# Antibody mutations against a DUF2789 domain-containing protein

The target is a DUF2789 domain-containing protein from Gammaproteobacteria.

Target sequence: MEFLTHDLAALFAQLGLANDELSLHRFIHEHRLDNQTLLPEAPFWNRAQADFLRDALWNDADWSEAIDELDVLLRRPD

Starting antibody Fv, numbered sequentially along each chain: VH: QVQLKQSGPGLVQPSQSLSITCTVSGFSLSKARIHWVRQSPGKGLEWLGVILVSGFAAYNTPFTSRLSINKDNSKSQVFFKMNSLQSNDTAIYYCARGDGSSNIPFAYWGQGTLVTVSA VL: DILLTQSPVILSVSPGERVSFSCRASQSISDYLHWYQQRTNGSPRLLIKYATQSLSGIPSRFSGSGSGTDFTLSINSVESEDIADYYCQQSSQPPTTFGAGTKLELK

A model of the two together, with the target as the first chain:
Amino acid sequence: MEFLTHDLAALFAQLGLANDELSLHRFIHEHRLDNQTLLPEAPFWNRAQADFLRDALWNDADWSEAIDELDVLLRRPD
Amino acid sequence: QVQLKQSGPGLVQPSQSLSITCTVSGFSLSKARIHWVRQSPGKGLEWLGVILVSGFAAYNTPFTSRLSINKDNSKSQVFFKMNSLQSNDTAIYYCARGDGSSNIPFAYWGQGTLVTVSA
Amino acid sequence: DILLTQSPVILSVSPGERVSFSCRASQSISDYLHWYQQRTNGSPRLLIKYATQSLSGIPSRFSGSGSGTDFTLSINSVESEDIADYYCQQSSQPPTTFGAGTKLELK
Repeated sequence: MEFLTHDLAALFAQLGLANDELSLHRFIHEHRLDNQTLLPEAPFWNRAQADFLRDALWNDADWSEAIDELDVLLRRPD
Repeated sequence: QVQLKQSGPGLVQPSQSLSITCTVSGFSLSKARIHWVRQSPGKGLEWLGVILVSGFAAYNTPFTSRLSINKDNSKSQVFFKMNSLQSNDTAIYYCARGDGSSNIPFAYWGQGTLVTVSA
Repeated sequence: DILLTQSPVILSVSPGERVSFSCRASQSISDYLHWYQQRTNGSPRLLIKYATQSLSGIPSRFSGSGSGTDFTLSINSVESEDIADYYCQQSSQPPTTFGAGTKLELK
């Protein structure tokens, strides 16, 4: 059974990434998204991750809040 | 409740710029996407672009060179600017928000701004 | 871009009749198809999302069906307040696109 909640940790699990608080913080610290790059098109995603994020960004209301949170965090100055 | 209220001009001369402000209330602009759609006799309903929660704007391809969308979260305002208007840009322009704070089917629409580009 | 073809252009019916609005997509869009009503001088009003899901407050006489490429909006007993234009929209692939609309009028 997959997660029924759609928070940021659940999003990382869907992407196949470690999703504990320290791992979330480390990933966000290590990856930056500039103001000219749409989230799914960032170079640090593999193809499956990019495809999931693109679909979730445009088509999936259940993920929209988590996607928008990740988008904000990756663009925020440290 | 949720409201989107639009401003802006009614009559624009050819080659001039269009500016519309969409003022939102009943939700936080810092947590919602705002879309822009126009409706013209020739092309019907046409999606123009979106400003994301982050402030990143994405545009429909025909408009990328002349459309700019910006926002000010503290004022609850979204700013739509389109340059180089021609007669086929005559339309009603809408700002819209999704059914949830970020969904595409648009449950909340501004009242529309009629823009007429004179010949 | 995904083309949505709505038919017919105009529906003329009597009050109490059942009507159906057709929307055909140029490629499969799964269930990412939404329906709007627009009355004269009004903004679009979302009726049905994801092909079949009614929004709160929408009269039960409205229903949606279909998946893939062929979609239908139905009103099982038309009322005078239903005089409007009806549009479909797809959100399967950016850019989101709309059909050209079907006008409902009463005889």

All structures and outcomes described here are computed predictions, and none has been measured experimentally.

## Round 1: heavy-chain Arg33Tyr

Owing to heavy-chain Arg33Tyr, the modelled complex weakens. This CDR-H1 arginine forms a salt bridge with target Asp68 and a hydrogen bond to the backbone of target Leu57. Tyrosine touches both and hydrogen-bonds to Asp68, but carries no charge, which probably matters beside an acidic residue. The antibody also shifts, and heavy-chain Ser54 loses target Asp71 and Val72.

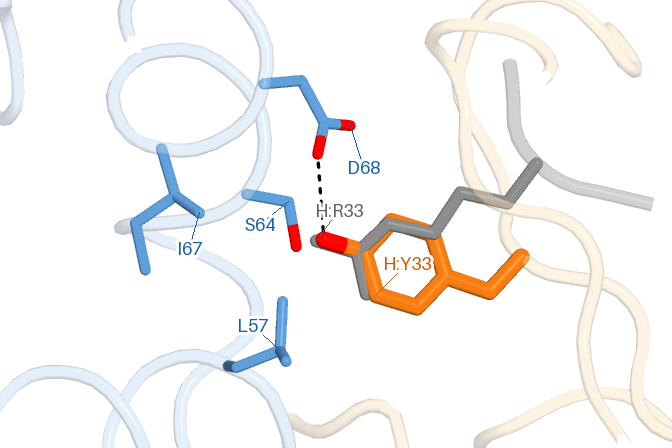
Heavy-chain Arg33Tyr near target Leu57, Ser64 and Asp68, with the old side chain gray, the new one orange and target residues blue. Here and below, any dashes link polar atoms that lie close in one sampled model; the discussion ignores those that don't recur across predictions.

## Round 2: heavy-chain Phe56Trp

Following heavy-chain Phe56Trp, predicted binding is greatly reduced. In CDR-H2, the phenylalanine lies against the target's Asn35–Leu38 loop and helical Arg75. Tryptophan loses target Gln36 and Thr37, while heavy-chain Ser102 loses its hydrogen bond to target Asp68. The double ring may be too broad for this site.

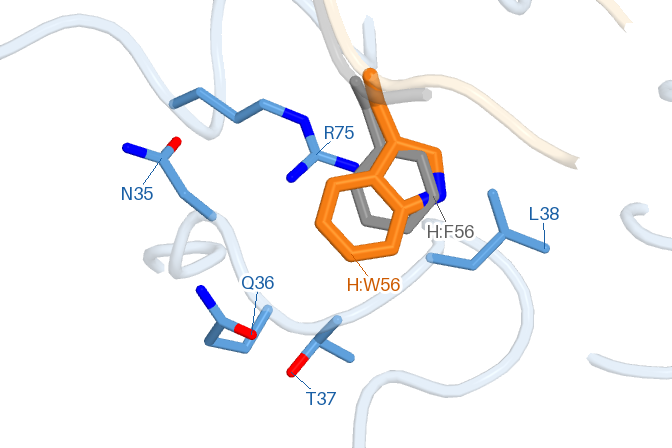
Heavy-chain Phe56Trp beside target Asn35–Leu38 and Arg75.

## Round 3: heavy-chain Phe56Leu + light-chain Ser91Gly

With heavy-chain Phe56Leu + light-chain Ser91Gly in place, predicted binding is weaker than for the best design so far, still the starting antibody. Leucine retains only target Leu38, suggesting that hydrophobicity cannot replace a flat ring's reach. Light-chain position 91 only grazes target Trp58 and Asn59 before and after, though it may share the cost.

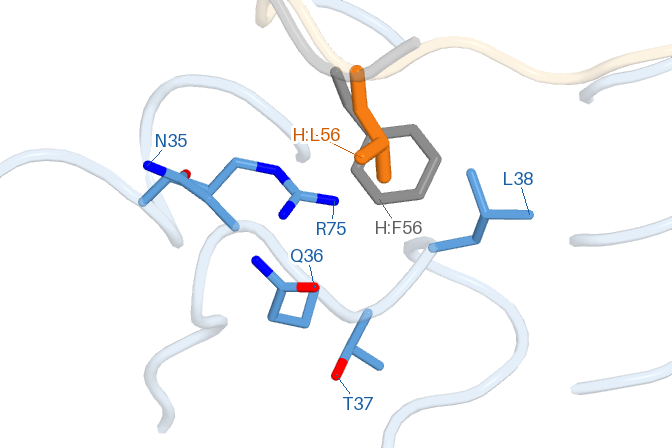
Heavy-chain Phe56Leu beside target Asn35–Leu38 and Arg75.

## Round 4: heavy-chain Val53Arg + light-chain Tyr32Thr

Owing to heavy-chain Val53Arg + light-chain Tyr32Thr, the modelled complex weakens sharply. Arginine rests against target Asp68, as the CDR-H2 valine does, without forming a salt bridge. The short threonine gives up the CDR-L1 tyrosine's contact with target Asn59. Either mutation could be responsible.

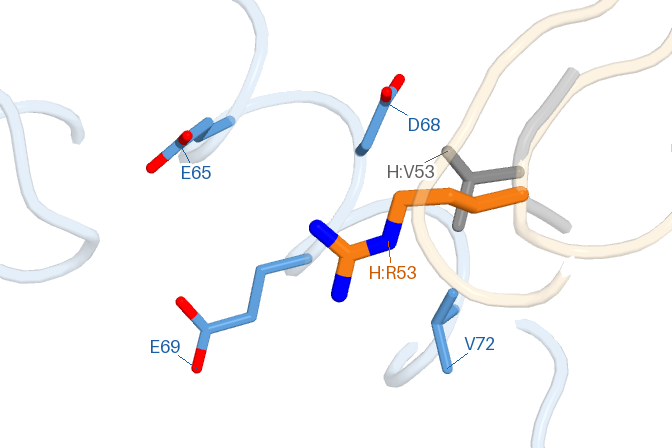
Heavy-chain Val53Arg near target Glu65, Asp68, Glu69 and Val72.

## Round 5: heavy-chain Ile104Val + light-chain Tyr50Ala

Following heavy-chain Ile104Val + light-chain Tyr50Ala, predicted binding is essentially unaltered, and the pair is not kept. The CDR-H3 isoleucine only brushes target Trp58, and the CDR-L2 tyrosine target Asn59 and Ala61. Their smaller replacements make no lasting contact, but there seems to be little to lose.

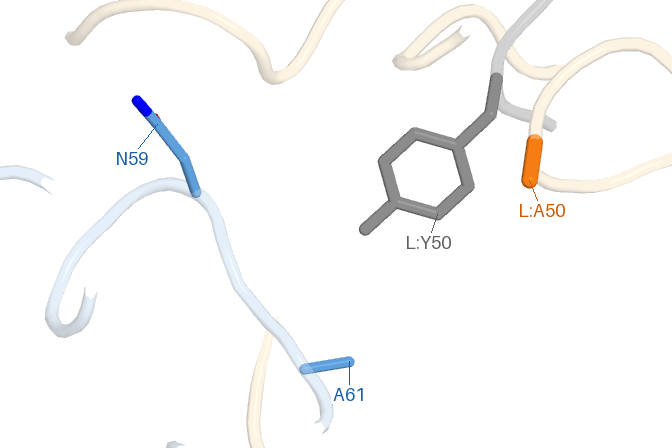
Light-chain Tyr50Ala near target Asn59 and Ala61.

## Round 6: heavy-chain Phe56Gln + light-chain Ser92Trp

With heavy-chain Phe56Gln + light-chain Ser92Trp in place, predicted binding is much weaker than for the best design so far. Glutamine hydrogen-bonds to the backbone of target Asn35 and still touches Arg75, but abandons Gln36, Thr37 and Leu38. Light-chain position 92 keeps its backbone hydrogen bond to target Asn59. Lost ring packing is a plausible cause, although the bulky tryptophan may contribute.

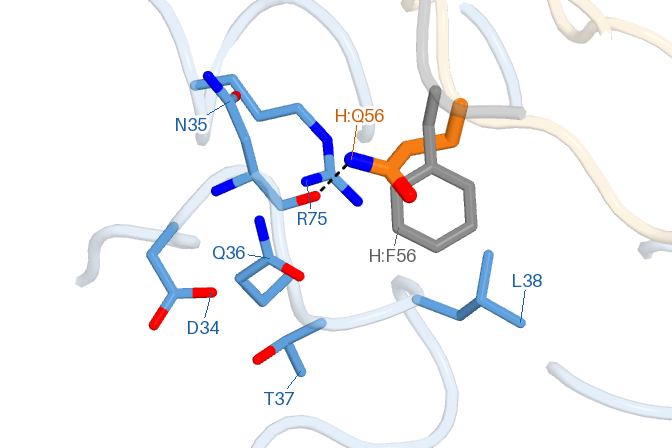
Heavy-chain Phe56Gln beside target Asp34–Leu38 and Arg75.

## Round 7: heavy-chain Leu52Lys + light-chain Tyr50Phe

Owing to heavy-chain Leu52Lys + light-chain Tyr50Phe, the modelled complex weakens severely, and the antibody can no longer be placed reliably. The original leucine lightly touches target Leu38 and Asp71, and the tyrosine is similarly peripheral. A charge beside hydrophobic Leu38 could be costly, but no dependable contacts are available to support that explanation.

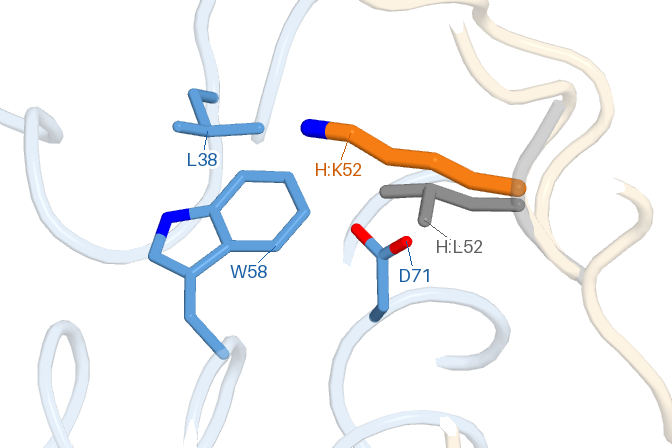
Heavy-chain Leu52Lys near target Leu38, Trp58 and Asp71, with the variant superimposed on the earlier complex.

## Round 8: heavy-chain Arg33Leu

Following heavy-chain Arg33Leu, predicted binding falls steeply. Leucine can form neither the salt bridge to target Asp68 nor the hydrogen bond to target Leu57. The antibody moves, making new contacts but pulling heavy-chain Phe56 off target Gln36 and Thr37. Tyrosine's milder penalty may reflect its remaining hydrogen bond to Asp68.

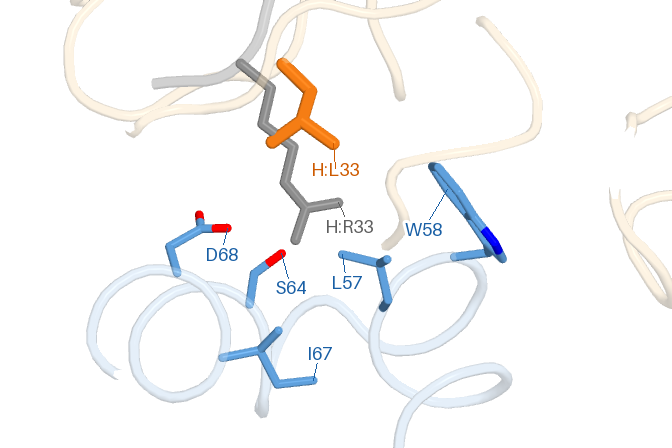
Heavy-chain Arg33Leu near target Leu57, Trp58, Ser64 and Asp68.

## Round 9: heavy-chain Val53Arg + Ser102Thr

With heavy-chain Val53Arg + Ser102Thr in place, predicted binding is far weaker than for the best design so far. Arginine again touches target Asp68 without a salt bridge. In CDR-H3, threonine exchanges serine's hydrogen bond to Asp68 for contact with target Ala61. Two large losses now involve Val53Arg, which casts suspicion on it without isolating its effect.

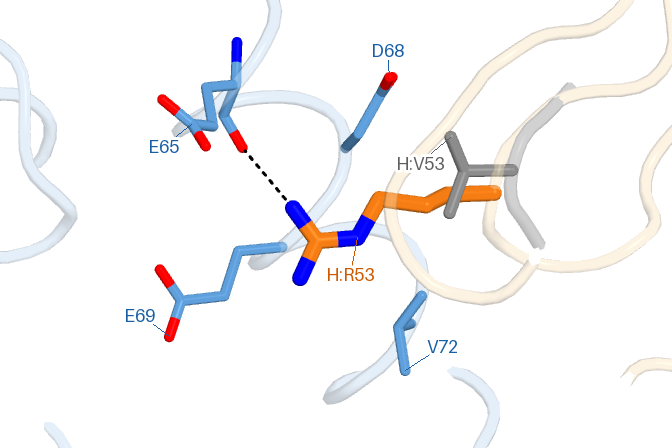
Heavy-chain Val53Arg near target Glu65, Asp68, Glu69 and Val72.

## Round 10: heavy-chain Ala58Tyr + Gly98Arg

Owing to heavy-chain Ala58Tyr + Gly98Arg, the modelled complex strengthens, and this becomes the best design so far. Where the CDR-H2 alanine scarcely reaches target Trp58, tyrosine packs against both it and Leu38. Arginine hydrogen-bonds to target Ser64 from a CDR-H3 position that had no stable contact.

Heavy-chain Asn103 also leaves target Ala61 to touch Trp58 and hydrogen-bond to the backbone of Ala56 and Leu57, while heavy-chain Ser102 releases target Asp68. Both mutations appear to fill unused space, and the credit cannot be divided.

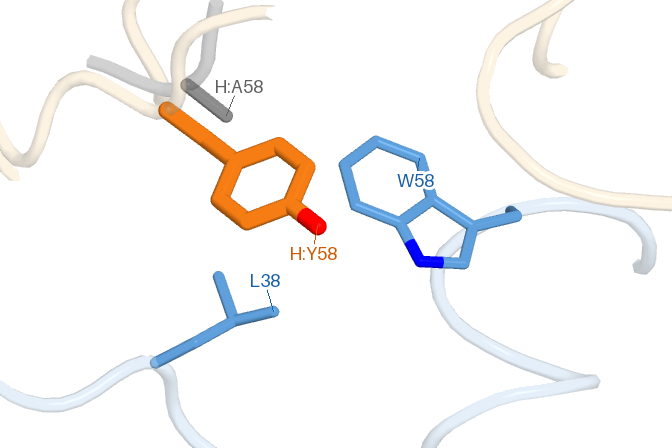
Heavy-chain Ala58Tyr beside target Leu38 and Trp58.

## Round 11: heavy-chain Leu52Phe

Following heavy-chain Leu52Phe, predicted binding is enhanced, and the mutation joins the previous pair in the best design so far. Leucine makes only glancing contacts, whereas phenylalanine packs against target Leu38, Leu57 and Trp58. The larger ring probably fills this hydrophobic patch better, consistent with the poor result for the pair containing lysine here. Light-chain Ser91 also gains a hydrogen bond from its backbone to target Asn59.

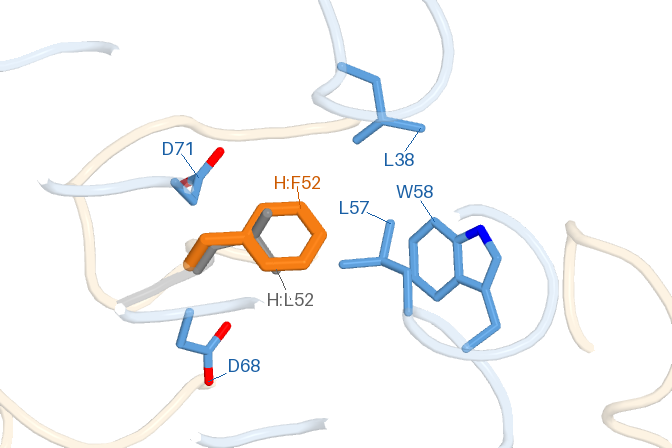
Heavy-chain Leu52Phe near target Leu38, Leu57, Trp58, Asp68 and Asp71.

## Round 12: heavy-chain Arg33Lys + Phe56Met

With heavy-chain Arg33Lys + Phe56Met in place, predicted binding is much weaker than for the best design so far. Lysine preserves the salt bridge to target Asp68 but hydrogen-bonds to Ser64 instead of the Leu57 backbone. Methionine keeps target Leu38 and Arg75 while losing Asn35, Gln36 and Thr37. Retaining charge and hydrophobicity is not enough in this pair, perhaps because both original side chains also offer a flat shape.

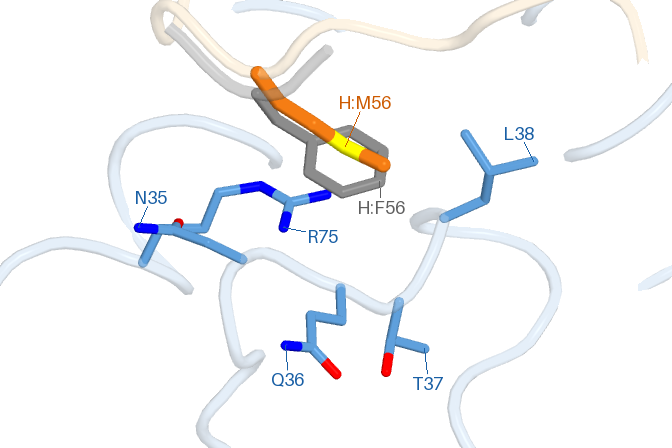
Heavy-chain Phe56Met beside target Asn35–Leu38 and Arg75.

## Round 13: heavy-chain Ile104Lys

Owing to heavy-chain Ile104Lys, the modelled complex weakens. Isoleucine by now packs against target Trp58, whereas lysine touches Ala61 instead. Hydrogen bonds from heavy-chain Arg98 to target Ser64 and from heavy-chain Asn103 to the target's Asp60 backbone disappear, suggesting that the charged residue unsettles CDR-H3.

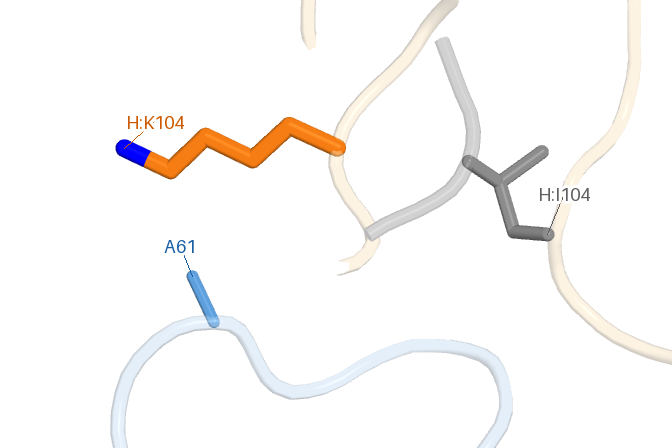
Heavy-chain Ile104Lys near target Ala61, with the old binder superimposed on the new complex.

## Round 14: heavy-chain Ser54Thr

Following heavy-chain Ser54Thr, predicted binding is sharply reduced. The CDR-H2 serine hydrogen-bonds to target Asp71 and fits against both it and Val72, but threonine keeps only Val72. Heavy-chain Val50 and Phe52 also lose target Trp58. The extra methyl group may crowd the target helix and displace the antibody loop.

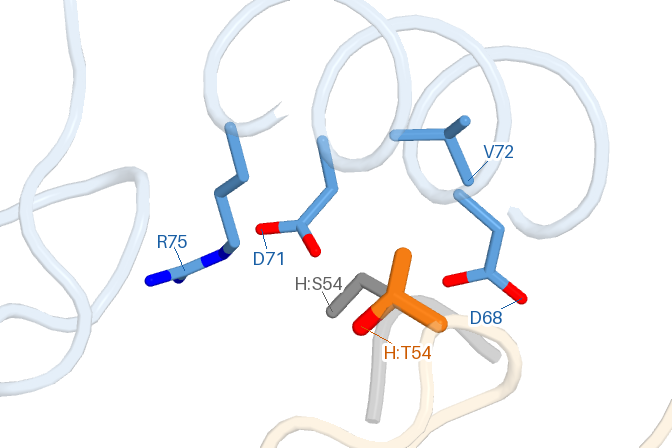
Heavy-chain Ser54Thr near target Asp68, Asp71, Val72 and Arg75.

## Round 15: heavy-chain Phe56Tyr + Ile104Leu

With heavy-chain Phe56Tyr + Ile104Leu in place, predicted binding is about the same as for the best design so far, and neither is kept. Tyrosine preserves the ring's contacts except target Gln36, and leucine still packs against target Trp58. Both appear to retain the shape and chemistry these sites need.

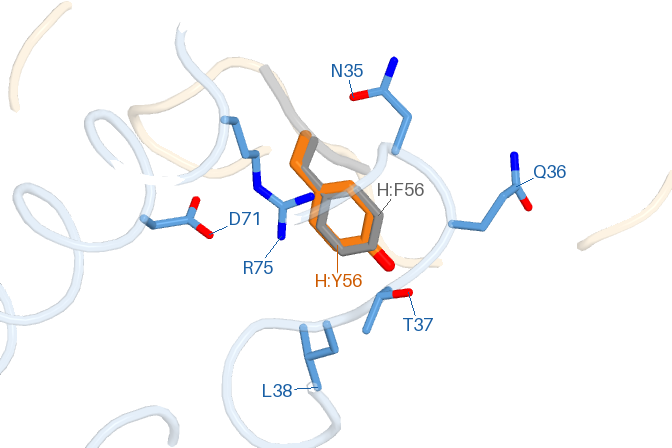
Heavy-chain Phe56Tyr beside target Asn35–Leu38, Asp71 and Arg75.

## The final design

The best design overall comes from round 11 and carries heavy-chain Leu52Phe + Ala58Tyr + Gly98Arg. Its interface is modelled with confidence, and its predicted binding is much stronger than the starting antibody's.

Final sequence: VH: QVQLKQSGPGLVQPSQSLSITCTVSGFSLSKARIHWVRQSPGKGLEWLGVIFVSGFAYYNTPFTSRLSINKDNSKSQVFFKMNSLQSNDTAIYYCARRDGSSNIPFAYWGQGTLVTVSA VL: DILLTQSPVILSVSPGERVSFSCRASQSISDYLHWYQQRTNGSPRLLIKYATQSLSGIPSRFSGSGSGTDFTLSINSVESEDIADYYCQQSSQPPTTFGAGTKLELK

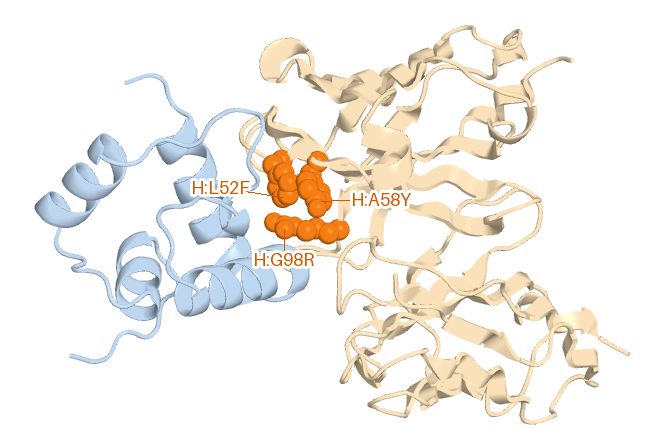
The whole final complex, with the target pale blue, the binder pale orange and the side chains that differ from the start as orange spheres.

## What the target wants from a binder

The predictions favor hydrophobic coverage of target Leu38, Leu57 and Trp58. Heavy-chain Phe52 and Tyr58 supply aromatic rings, supported by heavy-chain Val50, an aliphatic residue at heavy-chain 104 and light-chain Pro94. Heavy-chain 56 fares best with a single aromatic ring, phenylalanine or tyrosine, between the target's Asn35–Leu38 loop and Arg75.

They also favor precisely placed polar groups. Heavy-chain Arg33 links target Asp68 to the Leu57 backbone, and the small heavy-chain Ser54 reaches target Asp71. Heavy-chain Arg98, gained only together with Tyr58, meets target Ser64. Heavy-chain Asn103 hydrogen-bonds to the target backbone, while light-chain Tyr32, Tyr50 and Ser91 surround target Asn59.

On the heavy chain, the predictions argue against replacing Arg33, or introducing threonine at 54, tryptophan at 56 or lysine at 104. Non-aromatic residues at 56, lysine at 52 and arginine at 53 also look unfavorable, though they appear only in paired mutations. Although the target is acidic, added positive charge seems useful only where it finds a partner without disturbing the hydrophobic packing.